A binder for this site on the IS1 family transposase from Mesorhizobium sp. has to reconcile several kinds of chemistry. A helix presents charged and nonpolar side chains close together, while a neighbouring strand and loop offer aromatic rings and backbone polar groups. Any polar group that the binder covers gives up water and needs a partner in return. All structures and outcomes described here come from a structure prediction model rather than from measurement, and real binding may differ.

The target sequence is MTIPLDLSDADLTFACPYCAHPLVKRGSWFKVVSRYRCEKCQSEVRIGYPDKLKLFDHYKRQNGQRPR

The starting binder, a nanobody, is QVQLVESGGGLVQAGGSLRLSCAVSGRISDNYALGWFRQAPGKEREFVATINWLGTVTLYADSVKGRFTISRDTAKNMVFLQMNSLKIEDTALYYCAVLDARLLVGGDYPGVVDYWGQGTQVTVSS

The two are predicted to dock like this:
């Protein structure tokens, strides 16, 4: 499954589930990263493949909400 | 696999208080948040409040700030909504929800809800 190109270059926000601290990265970063450490609370946050699909589906809807 | 059962709804006089409860059964991960949404007749379902897994982060719709308080009991796997200073406009079917805390960006995203309860009716009379 490939992620749409327009989301690869978009800034996506993923909140730490433990402290809500935001992580803002390009879609391309989320395609390849499976875990990260929250810079605020130091918890390890996992990003599995189903999580990535959910993230991109979420932002795909938001990006599609405004016709050009 | 996850089931949500709301209780505590009913008829209450304007200015009164009511406490909703939601029992969560099944396994949910600590990436999830618990929340309350509501739907008045003829309107779309709207966000009310969320609380993260640890209970350390809460978010409220502007219409309920200062009047409603979300809380949880991790030992009993329950979430609560304390509703004070109730208004006629608060009349709605209230739904418990499980949603992904990592996708909470502003709080009005029914599409990120993984599980819904059946709802409990709150009716506020003058």
């Amino acid at each position: 499954m490939t992620i749409p190109l327009d989301l690869s270059d978009a800034d996506l926000t993923f909140a730490c589930p433990y402290c809500a601290h935001p992580l803002v990265k390009r879609g391309s970063w989320f395609k390849v990263v499976s875990r990260y450490r929250c810079e605020k609370c130091q918890s390890e946050v996992r990003i599995g493949y189903p999580d990535k699909l959910k993230l991109f589906d979420h932002y795909k809807r938001q990006n599609g909400q405004r016709p050009r | 696999q996850v089931q949500l059962v709301e209780s505590g709804g009913g008829l209450v006089q304007a200015g009164g208080s009511l406490r909703l409860s939601c029992a969560v059964s099944g396994r949910i991960s600590d990436n999830y948040a618990l929340g309350w949404f509501r739907q008045a007749p003829g309107k779309e379902r709207e966000f009310v409040a969320t609380i993260n897994w640890l209970g350390t982060v809460t978010l409220y719709a502007d219409s309920v700030k200062g009047r409603f308080t979300i809380s949880r009991d991790t030992a009993k796997n329950m979430v609560f909504l304390q509703m004070n200073s109730l208004k006629i406009e608060d009349t709605a079917l209230y739904y418990c929800a499980v949603l992904d805390a990592r996708l909470l960006v502003g709080g009005d995203y029914p599409g990120v809800v993984d599980y819904w309860g059946q709802g409990t009716q709150v009716t506020v009379s003058s």

Residues are numbered sequentially along each chain, not by an antibody scheme. Initially, the binder's CDR1 and CDR2 lie mainly against the target loop from Pro17 to Cys19. CDR3 reaches the strand at Phe14 and Ala15 and the helix bearing Asp51, Lys54, Leu55 and His58. Each mutant is built on and compared with the running best, at first the starting design.

The mutant carrying G111V and D114Y is predicted to perform worse than the running best. In CDR3, Gly111 makes no steady contact, whereas Asp114 forms a salt bridge with target Lys54. The mutant has no reliable pose. Losing the charge pair is a plausible cause, although valine may also constrain the loop.

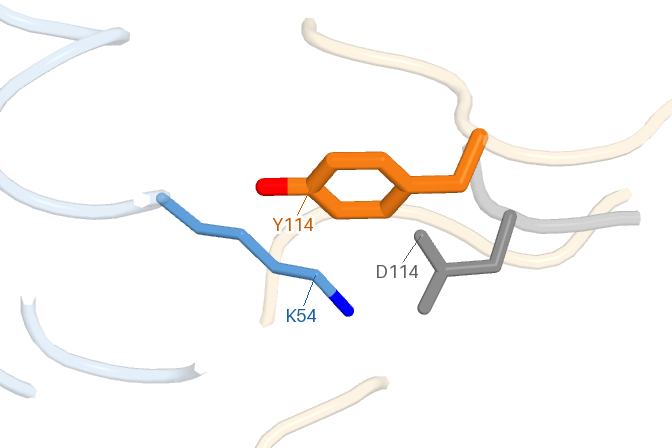
D114Y beside target Lys54, with the old side chain in gray, the new one in orange and target residues in blue. Here and below, any dashes link polar atoms that lie close in one sampled model; a bond that most other predictions lack is treated as absent in the text.

With D30E and G111S, the binder is expected to outperform the running best. Glu30 in CDR1 hydrogen-bonds to and packs against target Tyr18, as the shorter aspartate did. Ser111 now grazes target His58, while binder Val112 loses its packing there. These small differences do not explain the gain or assign it to either mutation. Both are carried forward.

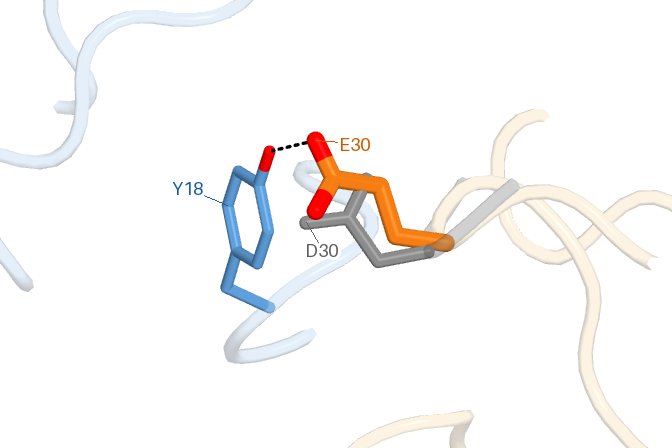
D30E beside target Tyr18.

Introducing L54Q and R102F is predicted to lower binding sharply. Leu54 in CDR2 packs against target Tyr18. Arg102 in CDR3 lies against target Phe14, Pro17 and Asp51, forms a salt bridge with Asp51 and makes a backbone hydrogen bond with Ala15. The mutant gives up both a nonpolar contact and a charge pair, and the model cannot place it with confidence.

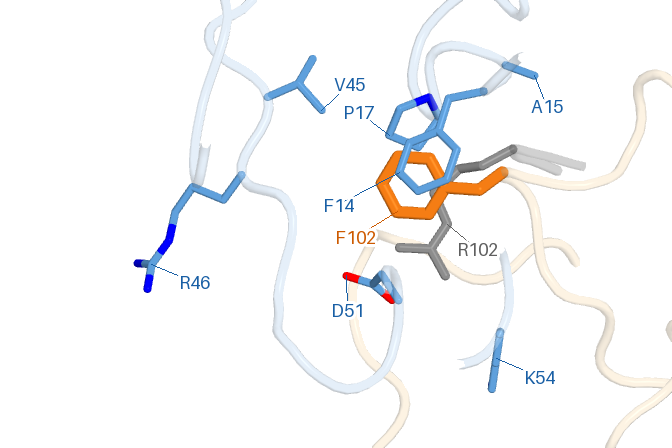
R102F among target Phe14, Ala15, Pro17, Arg46, Asp51 and Lys54.

For L54F with D100Q, computed affinity falls far below that of the running best. Asp100 in CDR3 packs against target Lys54 and forms a salt bridge with it, which neutral glutamine cannot do. Phenylalanine also brings more bulk to the binder position facing Tyr18. No dependable pose emerges, and either mutation could be responsible.

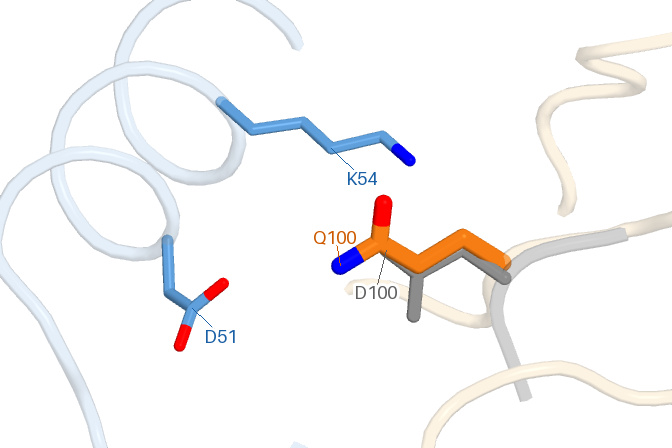
D100Q near target Asp51 and Lys54, with the mutant laid onto the earlier design's pose.

Following R102Y, the modelled complex shows severely impaired binding. Its pose is uncertain, but this mutation isolates the position. Tyrosine offers a packing surface and a hydroxyl, yet no positive charge for target Asp51. Arginine's charge and flexible reach therefore seem valuable, even with the like-charged target Lys54 nearby.

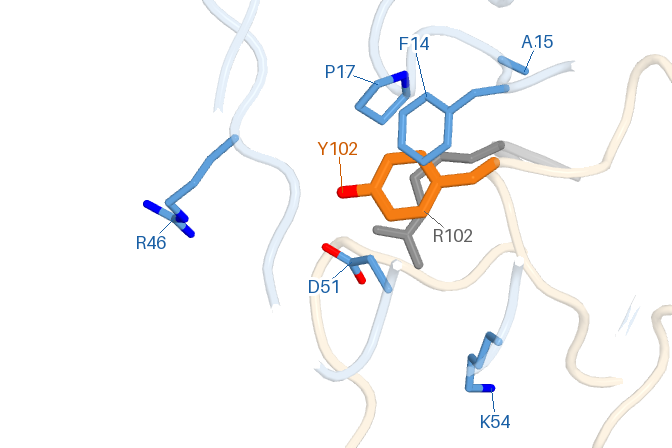
R102Y among target Phe14, Ala15, Pro17, Arg46, Asp51 and Lys54.

The D114N mutant is predicted to fare worse than the running best. Asparagine keeps nearly the size and shape of aspartate but cannot form the salt bridge with target Lys54, and the pose becomes unreliable. This suggests that the negative charge itself matters.

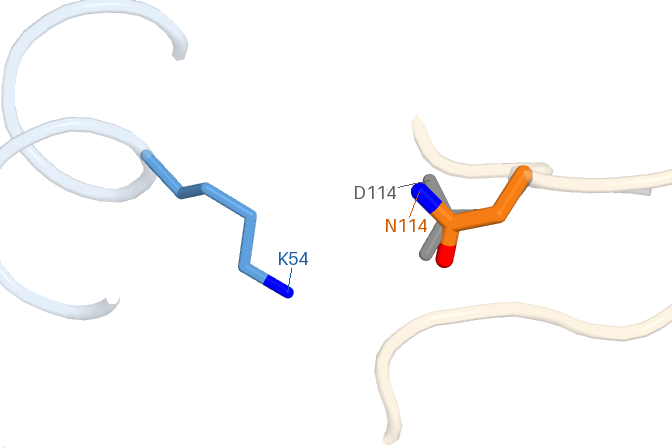
D114N beside target Lys54.

With S111R and D114L, the binder is expected to underperform the running best by a wide margin. A long cation replaces the serine that brushes target His58, and leucine removes a carboxylate from target Lys54. No convincing pose results. Both mutations make CDR3 more positive, which may suit the region around that lysine poorly.

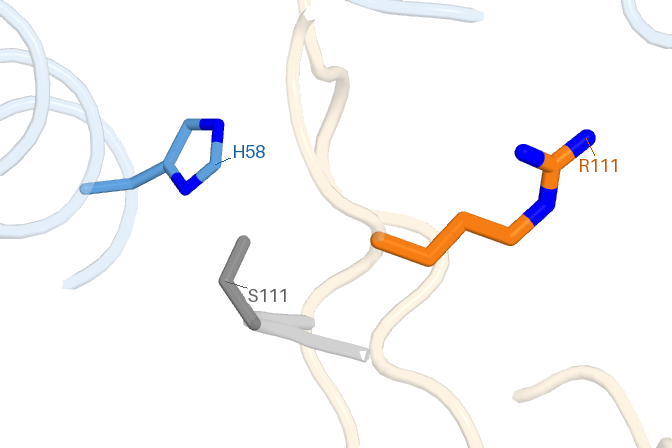
S111R near target His58, with the mutant laid onto the earlier design's pose.

Introducing T56W and R102L is predicted to weaken binding greatly. Thr56 in CDR2 only skims target Tyr18, and the much larger tryptophan cannot be assessed separately because the complex has no trustworthy pose. Leucine, like the aromatic replacements for Arg102, cannot pair with target Asp51, which may suffice to explain the loss.

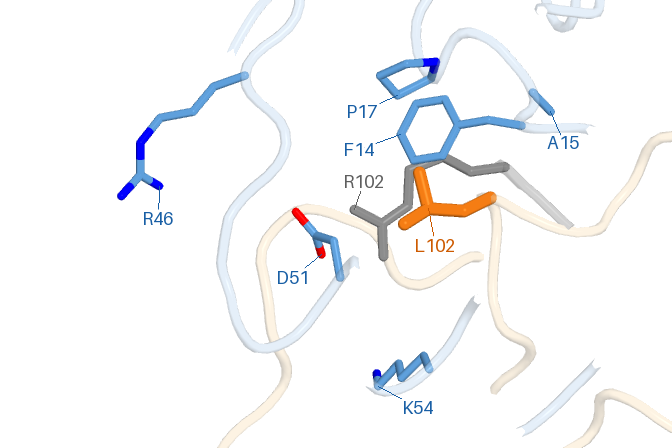
R102L among target Phe14, Ala15, Pro17, Arg46, Asp51 and Lys54.

For L104I with V105S, computed affinity rises above that of the running best. In CDR3, Leu104 has no steady contact, while Val105 packs on target Thr13 and Ala15. After mutation, Ile104 takes over the packing on Thr13 and hydrogen-bonds through its backbone to target His58, and Ser105 lightly touches target Gln62. Binder Val112 also regains its packing on His58. The pair may seat the loop better across strand and helix, and both mutations are retained.

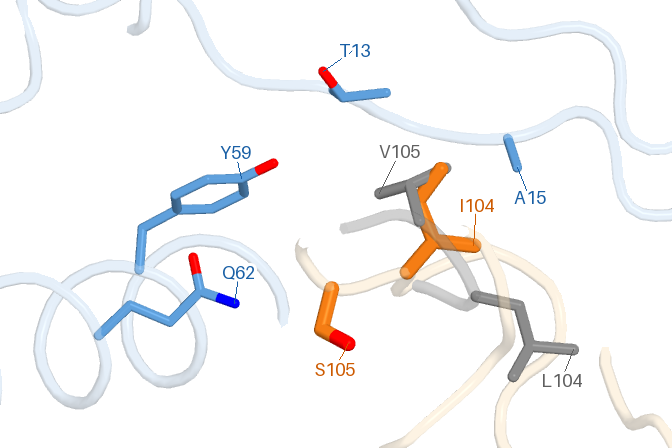
L104I and V105S near target Thr13, Ala15, Tyr59 and Gln62.

Following L103F, the modelled complex shows impaired binding. Leu103 in CDR3 packs against Lys54, Leu55 and His58 of the target helix. Phenylalanine keeps these contacts and adds target Phe14, so the contacts alone do not explain the decline. A rigid, flat ring may fit this surface less well than a branched aliphatic chain.

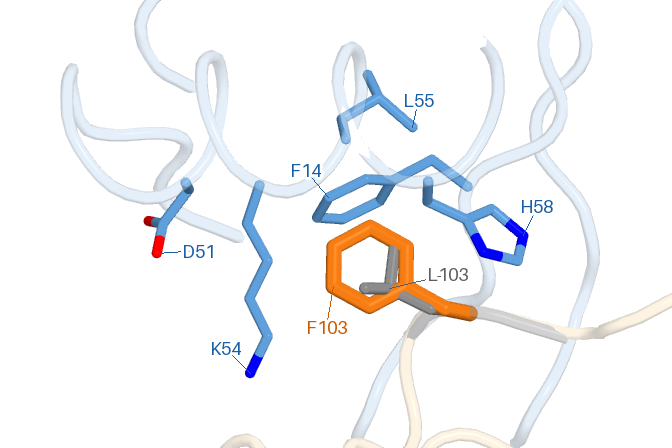
L103F among target Phe14, Asp51, Lys54, Leu55 and His58.

The mutant carrying N52L and L103F is predicted to perform far worse than the running best. Asn52 in CDR2 hydrogen-bonds to the backbone of target Tyr18, whereas leucine merely packs on Cys19 and Ala20. Phe103 reaches target Phe14 but leaves His58, and binder Ile104 loses its hydrogen bond to that histidine. The drop exceeds that of L103F alone, suggesting an added cost at position 52.

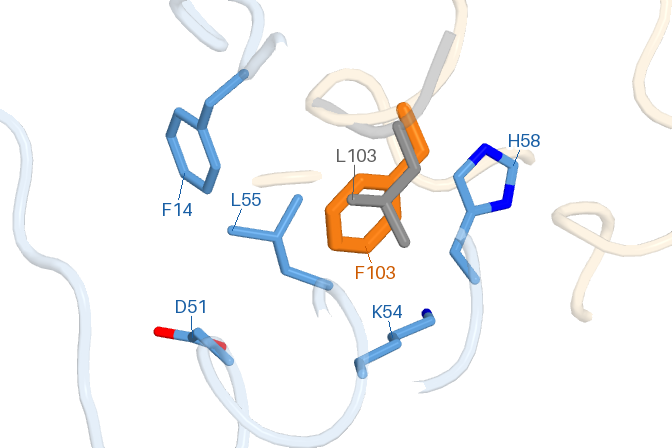
L103F among target Phe14, Asp51, Lys54, Leu55 and His58.

With Y32H and L103F, the binder is expected to underperform the running best. Tyr32 in CDR1 makes only marginal contact with target Lys54, and histidine makes no steady contact. Phe103 again adds target Phe14 to its helix contacts. Since L103F is unfavorable by itself, this result says little about His32.

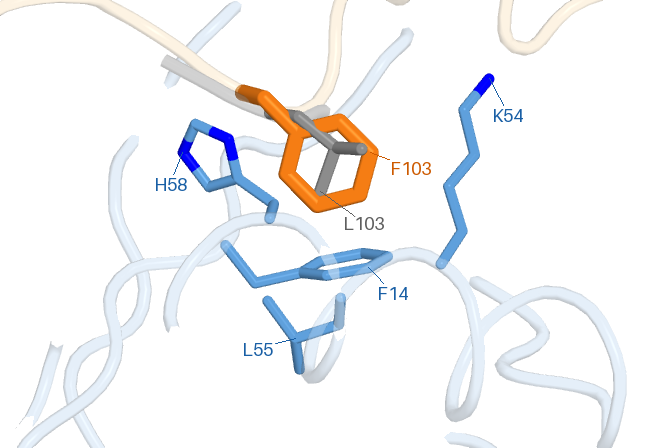
L103F among target Phe14, Lys54, Leu55 and His58.

Introducing L103F and V112A is predicted to lower binding. Phe103 packs as it does in the single mutant, while Ala112 scarcely reaches target His58, on which valine rests. Binder Tyr32 gains a hydrogen bond to target Lys54, but binder Leu54 loses its packing on Tyr18 and Ile104 its bond to His58. The gain apparently fails to offset these losses.

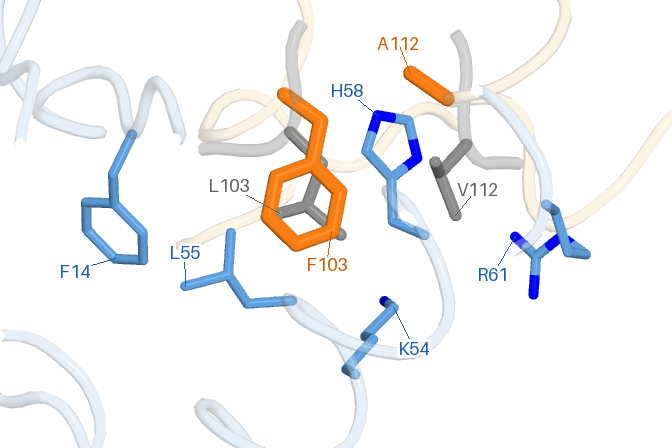
L103F and V112A near target Phe14, Lys54, Leu55, His58 and Arg61.

For N52L, computed affinity drops steeply relative to the running best. Leucine packs along the target from Pro17 to Ala20, but its side chain cannot hydrogen-bond to the Tyr18 backbone. Binder Glu30 also loses its packing on Tyr18, and Ile104 its bond to His58. One directional bond seems to position the binder better than broader nonpolar contact does.

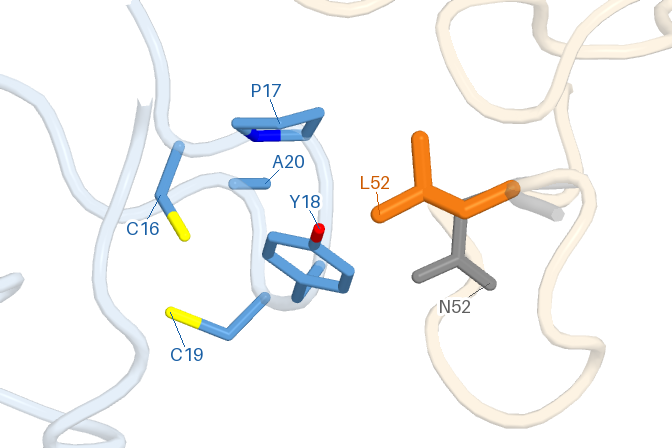
N52L beside target Cys16, Pro17, Tyr18, Cys19 and Ala20.

Following V112A, the modelled complex shows weaker binding. The shortened side chain loses steady contact with target His58, and the backbone bond from binder Ile104 to that residue disappears too. Valine may help hold the histidine and CDR3 in a geometry that permits this bond.

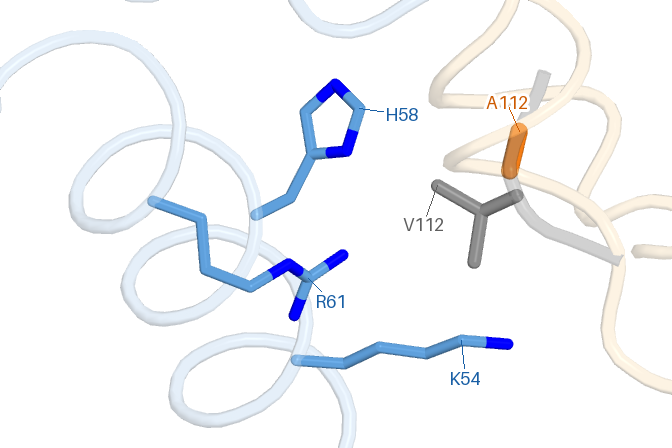
V112A near target Lys54, His58 and Arg61.

The mutant carrying I104L and D114V is predicted to fare far worse than the running best. It reverts the isoleucine that contacts target Thr13 and His58 and removes a salt bridge to target Lys54, leaving no credible pose. The decline agrees with every other replacement of Asp114, although the reversion may contribute.

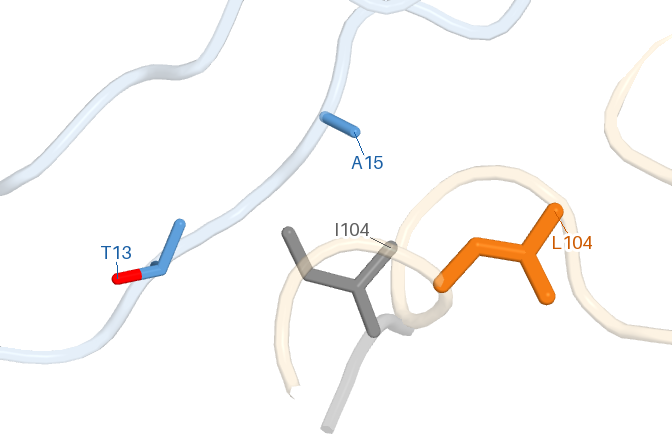
I104L near target Thr13 and Ala15.

With Y32H, the binder is expected to outperform the running best. The tyrosine's faint contact with target Lys54 disappears and histidine forms no steady replacement, so the contacts do not account for the improvement. The earlier decline of Y32H with L103F now appears attributable to the phenylalanine. His32 is carried forward.

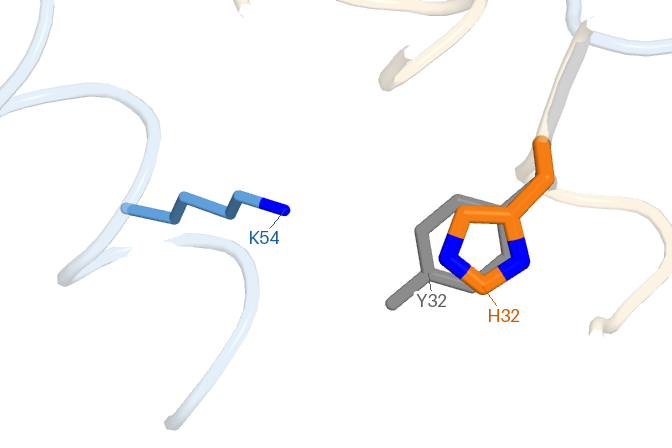
Y32H near target Lys54.

Introducing N52L and L103F into this new background is predicted to lower binding sharply. Leu52 trades the bond to the target backbone for packing on Tyr18, Cys19 and Ala20, while Phe103 touches the same helix residues as leucine. Binder Ile104 loses its contacts with target Thr13 and His58, and Val112 no longer packs on His58. His32 evidently does not rescue the pair.

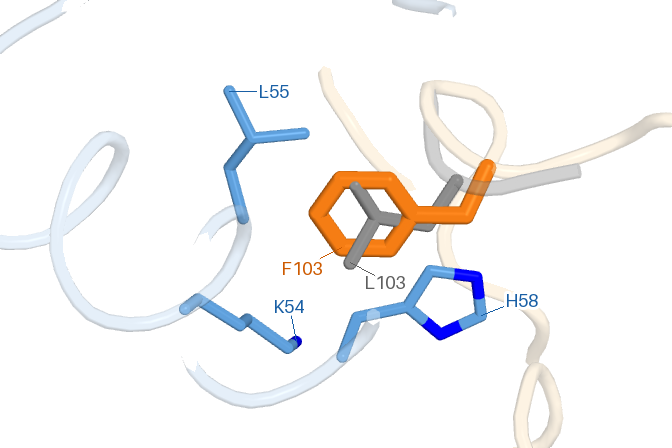
L103F beside target Lys54, Leu55 and His58.

For N52L with P110L, computed affinity decreases relative to the running best. Leu52 again replaces the hydrogen bond with packing from target Pro17 to Ala20. Neither proline nor leucine at CDR3 position 110 contacts the target steadily, but the pose shifts, and binder Ile104 and Val112 lose their hold on Thr13 and His58. The decline is milder than for other N52L mutants, for reasons the contacts do not reveal.

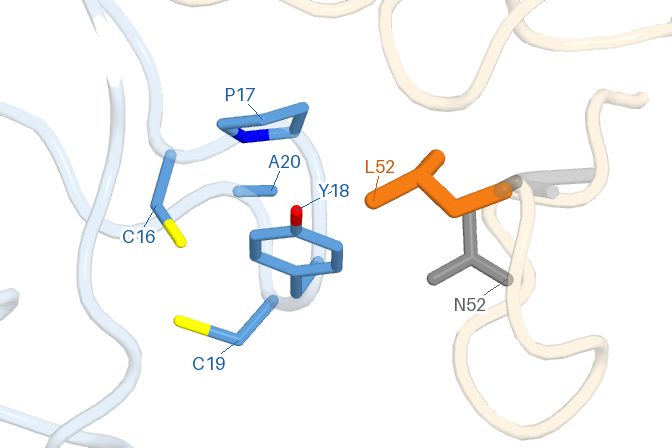
N52L beside target Cys16, Pro17, Tyr18, Cys19 and Ala20.

The best design overall combines D30E, Y32H, L104I, V105S and G111S. It is predicted to bind far better than the starting nanobody, although its modelled interface is only moderately confident.

Its sequence is QVQLVESGGGLVQAGGSLRLSCAVSGRISENHALGWFRQAPGKEREFVATINWLGTVTLYADSVKGRFTISRDTAKNMVFLQMNSLKIEDTALYYCAVLDARLISGGDYPSVVDYWGQGTQVTVSS

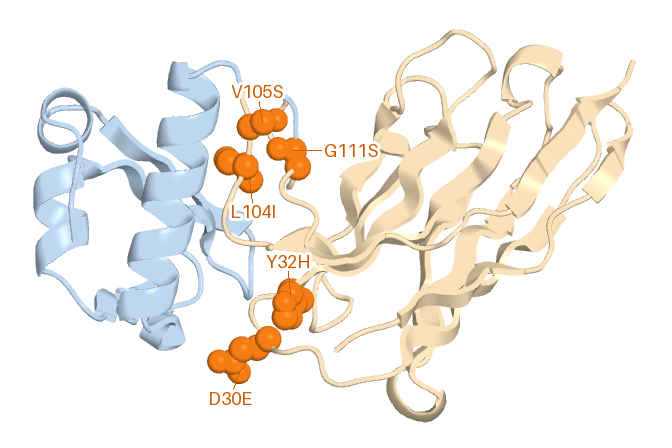
The final complex, with the target in pale blue, the binder in pale orange and the side chains that differ from the start as orange spheres.

The predictions favor a binder that answers both charges on the target helix, with Arg102 for Asp51 and with Asp114 for Lys54, probably supported by Asp100, which is never mutated alone. At the target loop they favor the small polar Asn52 bonded to the Tyr18 backbone, with Glu30 and Leu54 against that tyrosine. Across helix and strand they favor branched aliphatic side chains: Leu103 on Lys54, Leu55 and His58, Val112 on His58, and Ile104, introduced together with Ser105, on Thr13. Histidine is preferred to tyrosine at binder position 32, without an evident contact to explain it. On this computed evidence, a design should avoid neutralizing positions 102 or 114, exchanging the hydrogen bond at 52 for nonpolar packing, enlarging 103 to phenylalanine or trimming 112 to alanine.